# Substitutions in a minibinder against a fungal acylphosphatase

The target is an acylphosphatase from Tremellomycetes, a small enzyme that hydrolyses acyl phosphates. The site spans a tyrosine-bearing helix, neighbouring strand residues and several loops.

Target sequence: MGNDLIHYKVTGEVQGVNFRYYTQKEGNKLGLRGWVRNERDSSVEGVAAGPADKVKEFRVYLQKGPSAATVEKLHLVSEKHDASEEEISKALGGGSKGYEVR

Starting design, a 76-residue helical minibinder: MSFERAMERFRRNVRRLMGRDFDEFKDEIDRMFDKIYRRFRGRGGMSQEDMDEFDDLSDEIMENLERMMERYRRRR

The two are predicted to dock like this:
Amino acid sequence: MGNDLIHYKVTGEVQGVNFRYYTQKEGNKLGLRGWVRNERDSSVEGVAAGPADKVKEFRVYLQKGPSAATVEKLHLVSEKHDASEEEISKALGGGSKGYEVR
Amino acid sequence: MSFERAMERFRRNVRRLMGRDFDEFKDEIDRMFDKIYRRFRGRGGMSQEDMDEFDDLSDEIMENLERMMERYRRRR
């Protein structure tokens, strides 16, 4: 199976709760490439790419978030099945080999 | 979110990360918390930049504690 690619935004009480730390751990545990960052509108935004089943598990994690967070909604800004390496590279902004905090 | 609320949540995350090892490393943990407290002392509310800085510092502390615990647990 090819790689899935998602661009997501998480809203709620999601900053100041180590959301990025735990998300990086989960992304790397699942073998995903991507990034996560805080946004000025108090949301958390990111990208994840990898096997479809692992991206699916990652989405389940994002809906819950770490225990200190209160996730109100996971917004999938975009979702692509069988994304090319070119599409993934563009979403990553270069060659990320793992899941990182930005 | 206020600094005190963010700090309360961070203390809980550290306790969860450290588990039974928390008391073993309490002095190191207290020093790390004190560094955060001094960095943000006197702030009324936290701007987005303040929140980003808090998250960066607290994430770094979580990573450092995790590595310290990993080394400790491997020695035996």
């Amino acid at each position: 199976m090819g790689n899935d690619l998602i661009h997501y935004k998480v809203t709620g009480e999601v900053q100041g709760v180590n959301f990025r730390y735990y998300t990086q751990k989960e992304g790397n545990k699942l073998g995903l490439r991507g990034w996560v960052r805080n946004e000025r509108d108090s949301s958390v935004e990111g990208v994840a790419a990898g096997p479809a089943d692992k991206v699916k598990e990652f989405r389940v994690y994002l809906q819950k978030g770490p225990s200190a967070a209160t996730v109100e909604k996971l917004h999938l800004v975009s979702e692509k099945h069988d994304a090319s390496e070119e599409e993934i590279s563009k979403a990553l902004g270069g060659g990320s080999k793992g899941y990182e905090v930005r | 979110m206020s600094f005190e609320r963010a700090m309360e949540r961070f203390r809980r995350n550290v306790r969860r990360l450290m588990g039974r090892d928390f008391d073993e490393f309490k002095d190191e943990i207290d020093r790390m918390f004190d560094k955060i407290y001094r960095r943000f002392r006197g702030r009324g509310g936290m701007s987005q930049e303040d929140m980003d800085e808090f998250d960066d510092l607290s994430d770094e502390i979580m990573e450092n504690l995790e590595r310290m615990m990993e080394r400790y647990r491997r020695r035996r």

The binder's third helix faces target residues Gln15, Gly16, Asn18, Arg20, Tyr21, Tyr22, Lys25, Asn38 and Arg40. Its first helix reaches target Glu13, Val17, Asn18, Tyr22 and Ser67. All structures and effects on binding here are computed, not measured.

## 1. Asp55Leu, Asp56Glu, Met62Tyr

In the binder's third helix, Asp55 hydrogen-bonds to the target's Gly16 backbone and Asn38, Asp56 pairs with target Arg20, and Met62 rests against target Tyr21 and Tyr22.

The mutant is a far poorer predicted binder than the start, which remains the running best. It cannot be placed reliably on the target. Leucine's inability to make side-chain hydrogen bonds is one possible cause, but the three effects are inseparable.

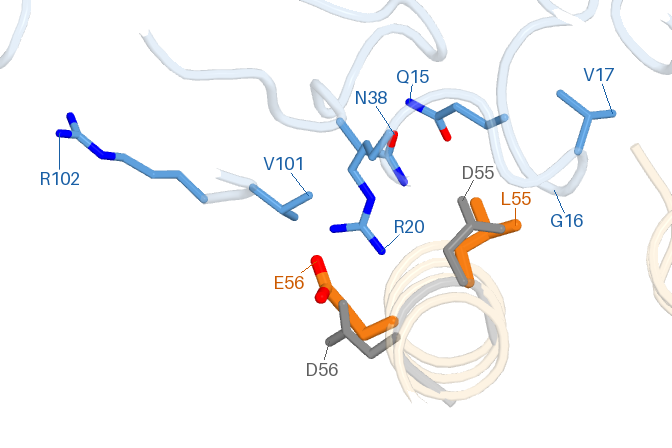
Asp55Leu and Asp56Glu laid onto the earlier pose near target Gly16, Arg20 and Asn38, with old side chains gray, new ones orange and target residues blue. The close-ups each come from a single predicted structure, whose polar contacts are dashed; the text counts only contacts that most of the models share.

## 2. Asp59Asn

Binder Asp59, midway along the third helix, hydrogen-bonds to target Asn18, forms a salt bridge with Arg20 and touches Tyr21.

The amide underperforms in silico and is dropped, its binding mode uncertain. Asparagine keeps the shape but removes the charge, so attraction to Arg20 probably matters.

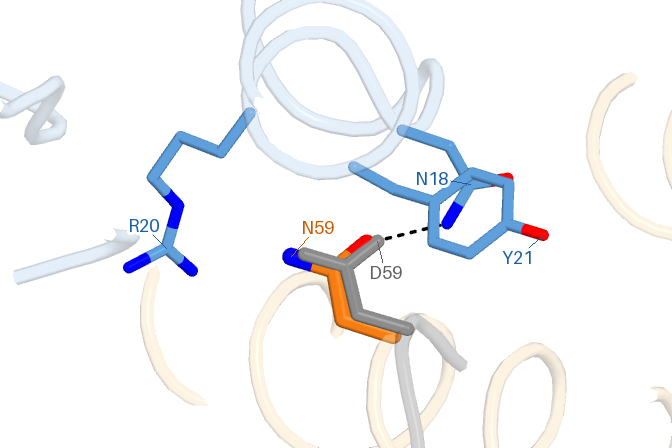
Asp59Asn beside target Asn18, Arg20 and Tyr21.

## 3. Met62Glu

Glutamate replaces binder Met62, which lies against the rings of target Tyr21 and Tyr22.

The result is a poorer predicted binder, so methionine stays. No dependable pose emerges, but burying a carboxylate against aromatic rings would likely strip away its water with little in return.

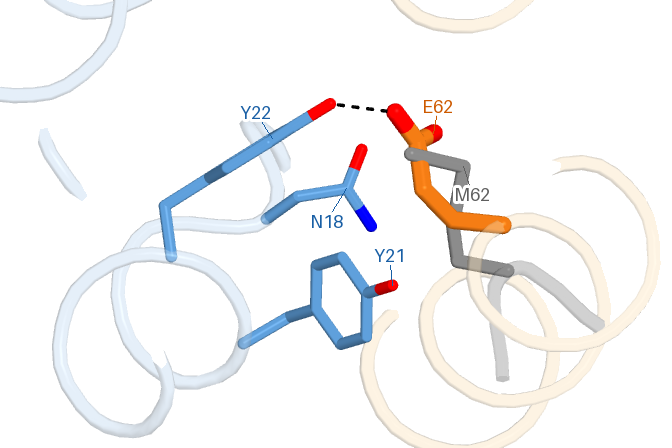
Met62Glu with target Asn18, Tyr21 and Tyr22.

## 4. Asp55Thr

Binder Asp55, the hydrogen-bond partner of target Gly16 and Asn38, now changes alone.

This mutant underperforms badly in silico and is discarded. Its contacts cannot be assigned with confidence. Threonine is polar but shorter, branched and neutral, and presumably cannot bridge both partners as the carboxylate does.

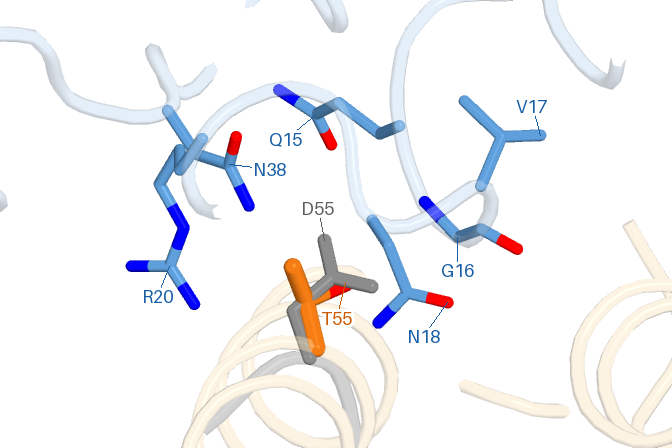
Asp55Thr laid onto the earlier pose, near target Gly16, Arg20 and Asn38.

## 5. Glu49Asp

Near the start of the third helix, binder Glu49 forms a salt bridge with target Arg40.

Predicted binding is essentially unchanged, and the starting design remains the running best. Aspartate still reaches Arg40, suggesting that either length of acid serves.

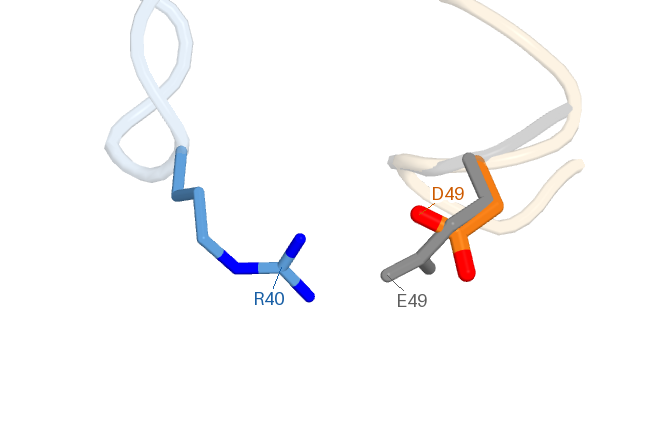
Glu49Asp opposite target Arg40.

## 6. Asp56Tyr

An aromatic ring replaces binder Asp56, a salt-bridge partner of target Arg20.

The mutant is a poorer predicted binder and is set aside. Its placement is unresolved, but lost charge pairing with Arg20 is a plausible cause, as is the added bulk.

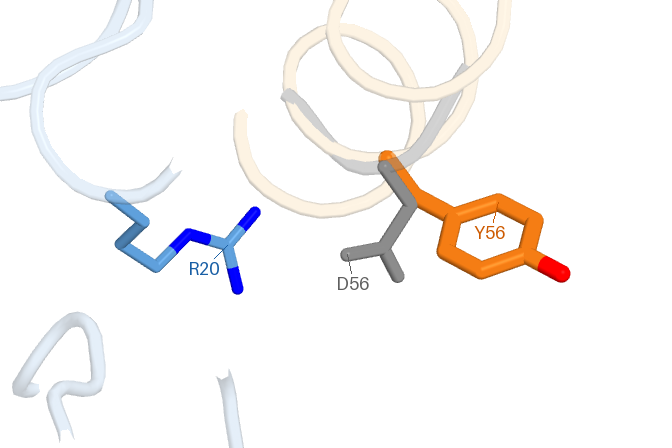
Asp56Tyr next to target Arg20.

## 7. Arg43Val, Asp52Leu

Binder Arg43 sits in a loop with no lasting target contact, while Asp52, in the third helix, hydrogen-bonds to target Asn38.

The pair outperforms the start in silico and becomes the running best. Val43 stays clear of the target, and Leu52 lies against Asn38. Binder Phe10 and Asp55 gain packing with target Asn18 and Gly16, respectively. Nonpolar contact at position 52 seems the likelier contributor, though neither substitution is tested alone.

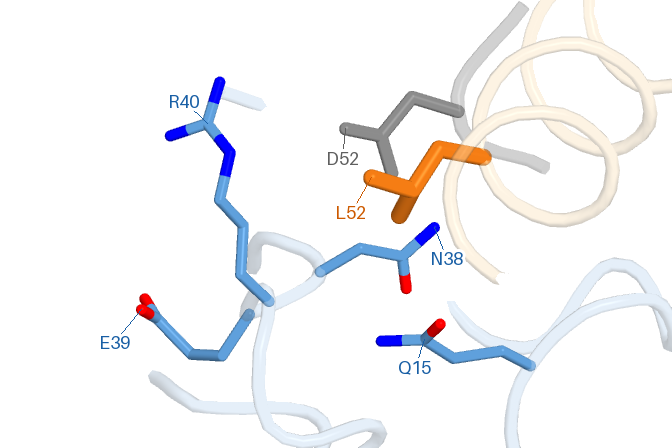
Asp52Leu among target Gln15, Asn38, Glu39 and Arg40.

## 8. Asn13Gln, Leu17Arg, Glu66Met

In the binder's first helix, Asn13 hydrogen-bonds to target Asn18 and Leu17 grazes target Tyr21. Binder Glu66, late in the third helix, hydrogen-bonds to that tyrosine and pairs with target Lys25.

The combination underperforms in silico and is not kept. All three new side chains make only glancing contact, and binder Phe10 and Arg16 lose their hold on target Asn18 and Ser67. Polar interactions appear to be surrendered without compensating packing.

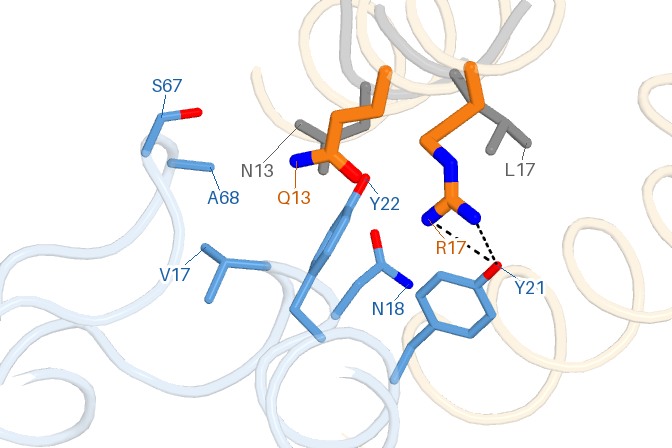
Asn13Gln and Leu17Arg facing target Val17, Asn18, Tyr21 and Tyr22.

## 9. Phe10Leu

Binder Phe10, in the first helix, leans against target Asn18.

Leucine gives a better predicted binder and is carried forward. It only brushes Asn18, while binder Arg9 gains contact with target Val17. The smaller side chain may let the helix settle more comfortably, although the contacts do not establish this.

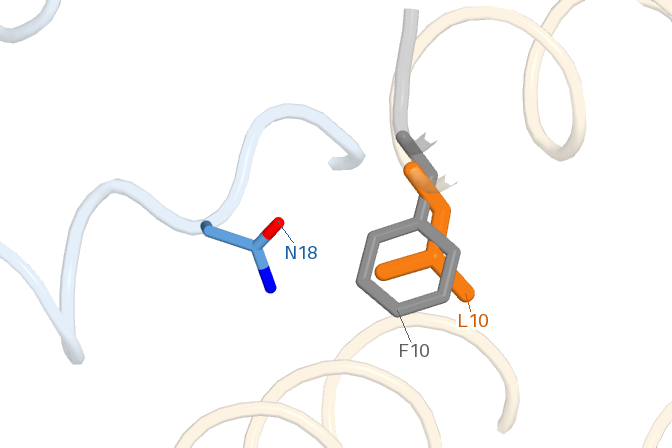
Phe10Leu near target Asn18.

## 10. Glu49Asp, Phe54Tyr, Glu66Asp

Along the binder's third helix, Glu49 pairs with target Arg40, Phe54 has no persistent target partner, and Glu66 engages target Tyr21 and Lys25.

This is a far better predicted binder, and all three substitutions enter the running best. Asp49 keeps its salt bridge, Tyr54 meets target Gly16, and Asp66 preserves the hydrogen bond and salt bridge while also nestling against Tyr21. Glu49Asp was neutral earlier, which hints at the other substitutions or a combined effect.

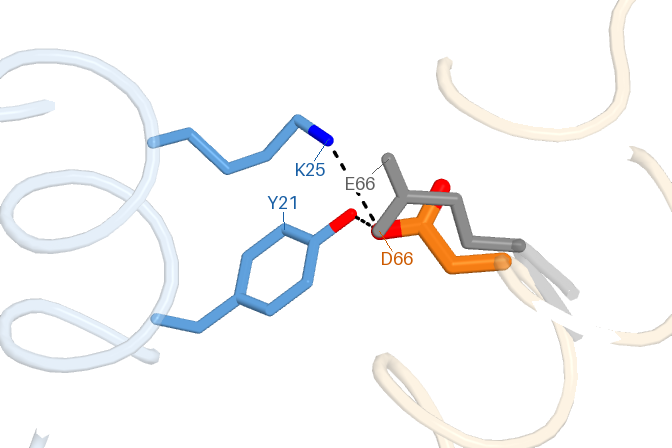
Glu66Asp with target Tyr21 and Lys25.

## 11. Asp49Trp

Tryptophan replaces binder Asp49, the acid paired with target Arg40.

In silico the mutant underperforms, so aspartate stays. The indole lies against Arg40 without a salt bridge, and binder Arg5 loses its pairing with target Glu13. With both acids tolerated here, charge seems more useful than a large contact surface.

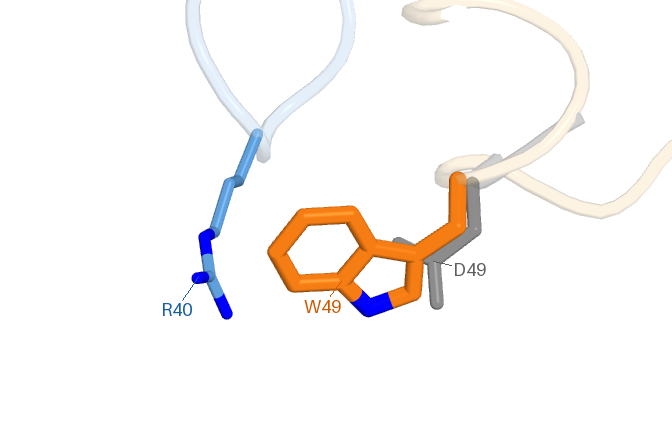
Asp49Trp beside target Arg40.

## 12. Arg9Asp, Asn13Trp, Arg16His

All three positions lie in the first helix. Binder Arg9 pairs with target Glu13 and touches Val17 and Ala68. Binder Asn13 hydrogen-bonds to target Asn18 and Tyr22, and binder Arg16 to target Ser67.

A poorer predicted binder results and is dropped. The binder shifts: Asp9 bonds to Ser67, Trp13 meets target Tyr21, Tyr22 and Lys25, and His16 disengages. Other contacts form, but binder Arg5, Gln48 and Asp59 lose their links to target Glu13, Ser42 and Asn18, respectively. The rearrangement apparently costs more than it returns.

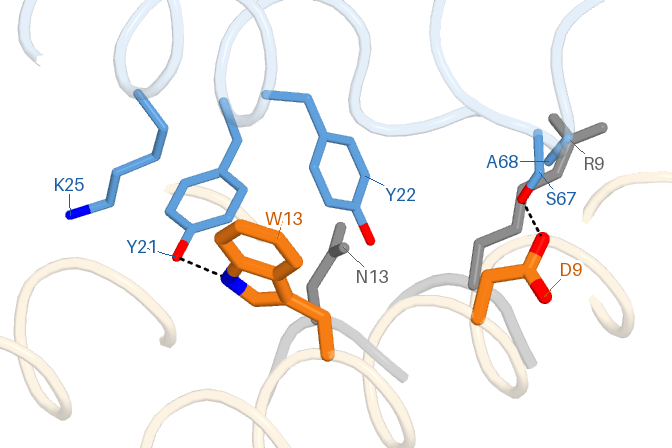
Asn13Trp and Arg9Asp near target Tyr21, Tyr22, Lys25 and Ser67, with the old binder laid onto the new pose.

## 13. Asp55Ser, Asp56Ala

Binder Asp55 hydrogen-bonds to target Gly16 and Asn38 and, through its own backbone, to Arg20. Binder Asp56 forms a salt bridge with that arginine.

The mutant underperforms the running best in silico, and both aspartates are retained. Ser55 holds only the Gly16 backbone bond, Ala56 scarcely reaches Arg20, and binder Arg5 parts from target Glu13. The thinner polar network likely explains the decline.

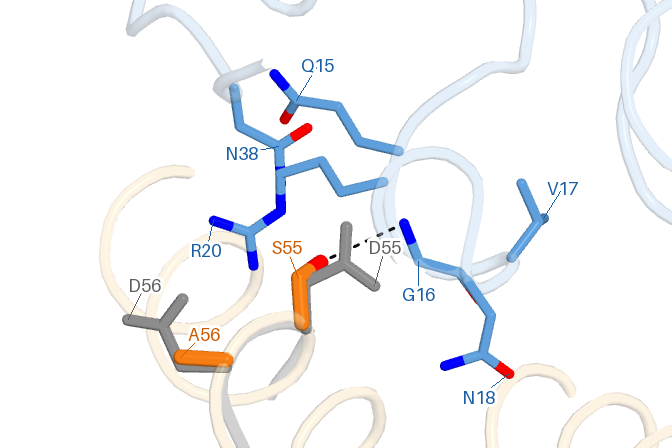
Asp55Ser and Asp56Ala facing target Gly16, Arg20 and Asn38.

## 14. Glu63Met

Binder Glu63, in the third helix, sits against target Tyr21.

Methionine makes no appreciable difference in silico and is not adopted. It touches the same ring, while binder Asp59 gains packing with target Arg20. Charge seems dispensable at position 63.

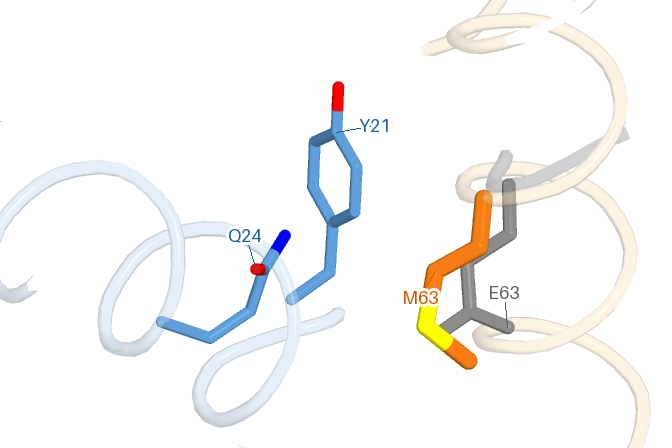
Glu63Met near target Tyr21 and Gln24.

## 15. Arg9Ile

Binder Arg9 combines a salt bridge to target Glu13 with packing against target Val17 and Ala68.

Isoleucine outperforms arginine in silico and joins the running best. It keeps the Val17 and Ala68 contacts, although the salt bridge goes and binder Tyr54 leaves target Gly16. A compact hydrophobic side chain probably suits this nonpolar patch better than a flexible, charged one.

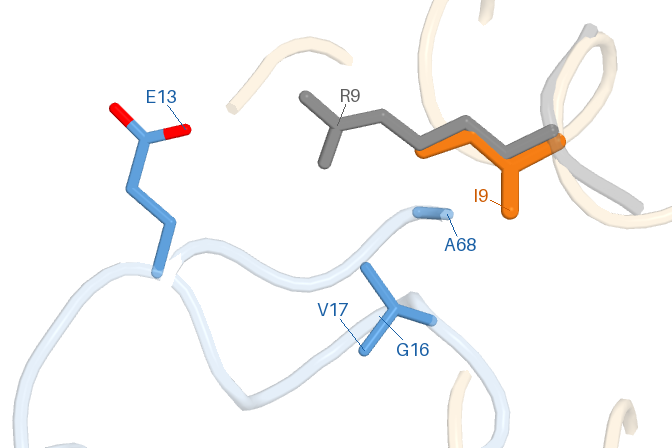
Arg9Ile among target Glu13, Gly16, Val17 and Ala68.

## 16. Arg16Asp, Glu63Met, Asp66Glu

Binder Arg16 hydrogen-bonds to target Ser67, and binder Glu63 now does so to target Gln24. Binder Asp66 holds target Tyr21 and Lys25.

Predicted binding stays about level, leaving the running best in place. Asp16 loses touch with the target, Met63 rests on Tyr21, and Glu66 keeps both partners. Binder Asp59 adds packing with target Arg20 and Tyr21. Either the lost hydrogen bonds matter little or the gains offset them.

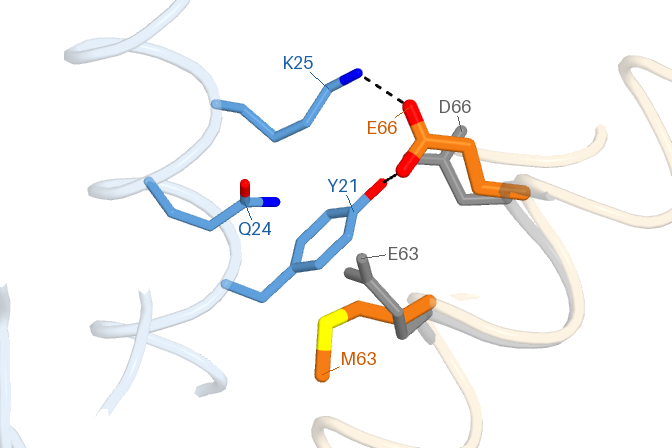
Asp66Glu and Glu63Met alongside target Tyr21, Gln24 and Lys25.

## 17. Met69Leu

Binder Met69 lies toward the end of the third helix, without sustained target contact.

The mutant performs comparably in silico and is not kept. Leu69 also stays off the interface, which likely explains the indifference, although binder Asp59 gains packing with target Arg20.

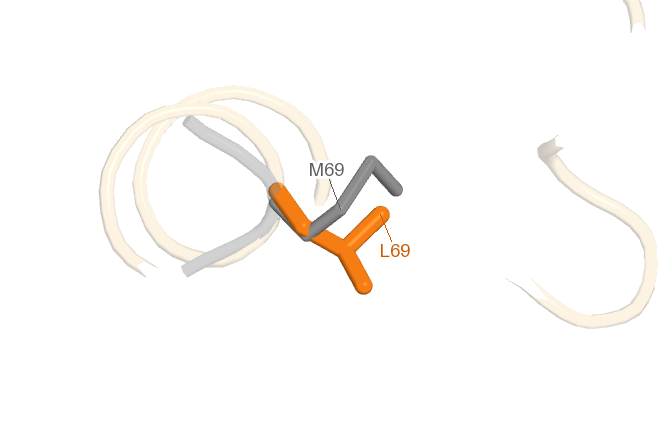
Met69Leu, with no target residue close enough to be drawn.

## The final design and what the target wants

Mutant 15 is the overall best, a far better predicted binder than the start, with a confidently modelled interface. It carries Arg9Ile, Phe10Leu, Arg43Val, Glu49Asp, Asp52Leu, Phe54Tyr and Glu66Asp.

Final sequence: MSFERAMEILRRNVRRLMGRDFDEFKDEIDRMFDKIYRRFRGVGGMSQDDMLEYDDLSDEIMENLDRMMERYRRRR

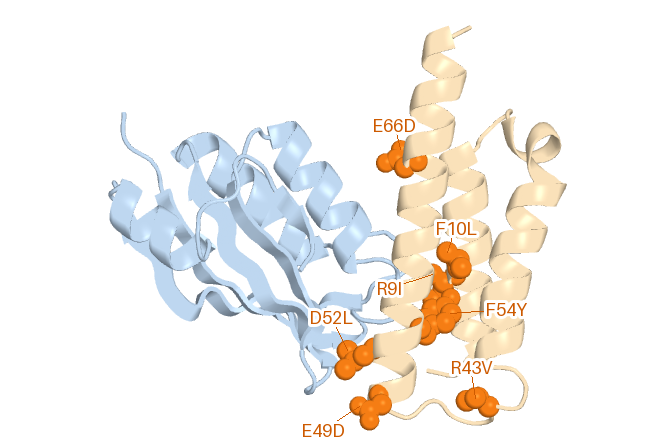
The final complex, with the target pale blue, the binder pale orange and side chains that differ from the start as orange spheres.

The predictions favor a stripe of acids along the binder's third helix. Asp55 bridges the target's Gly16 backbone and Asn38, while Asp56 and Asp59 pair with target Arg20. At the ends, binder positions 49 and 66 meet target Arg40 and Lys25, and either acid can make those salt bridges.

Nonpolar side chains are favored around this stripe: Met62 against target Tyr21, Ile9 against target Val17 and Ala68, leucine over phenylalanine at position 10, and probably Leu52 against target Asn38 and Arg40. Binder Asn13 appears worth keeping for its bonds to target Asn18 and Tyr22, though it changes only alongside other residues. Binder positions 63 and 69 tolerate the replacements tried.

The predictions disfavor neutralizing the acids that face the target's arginines, putting an acid at binder position 62 and, most strongly among single substitutions, exchanging Asp55 for threonine.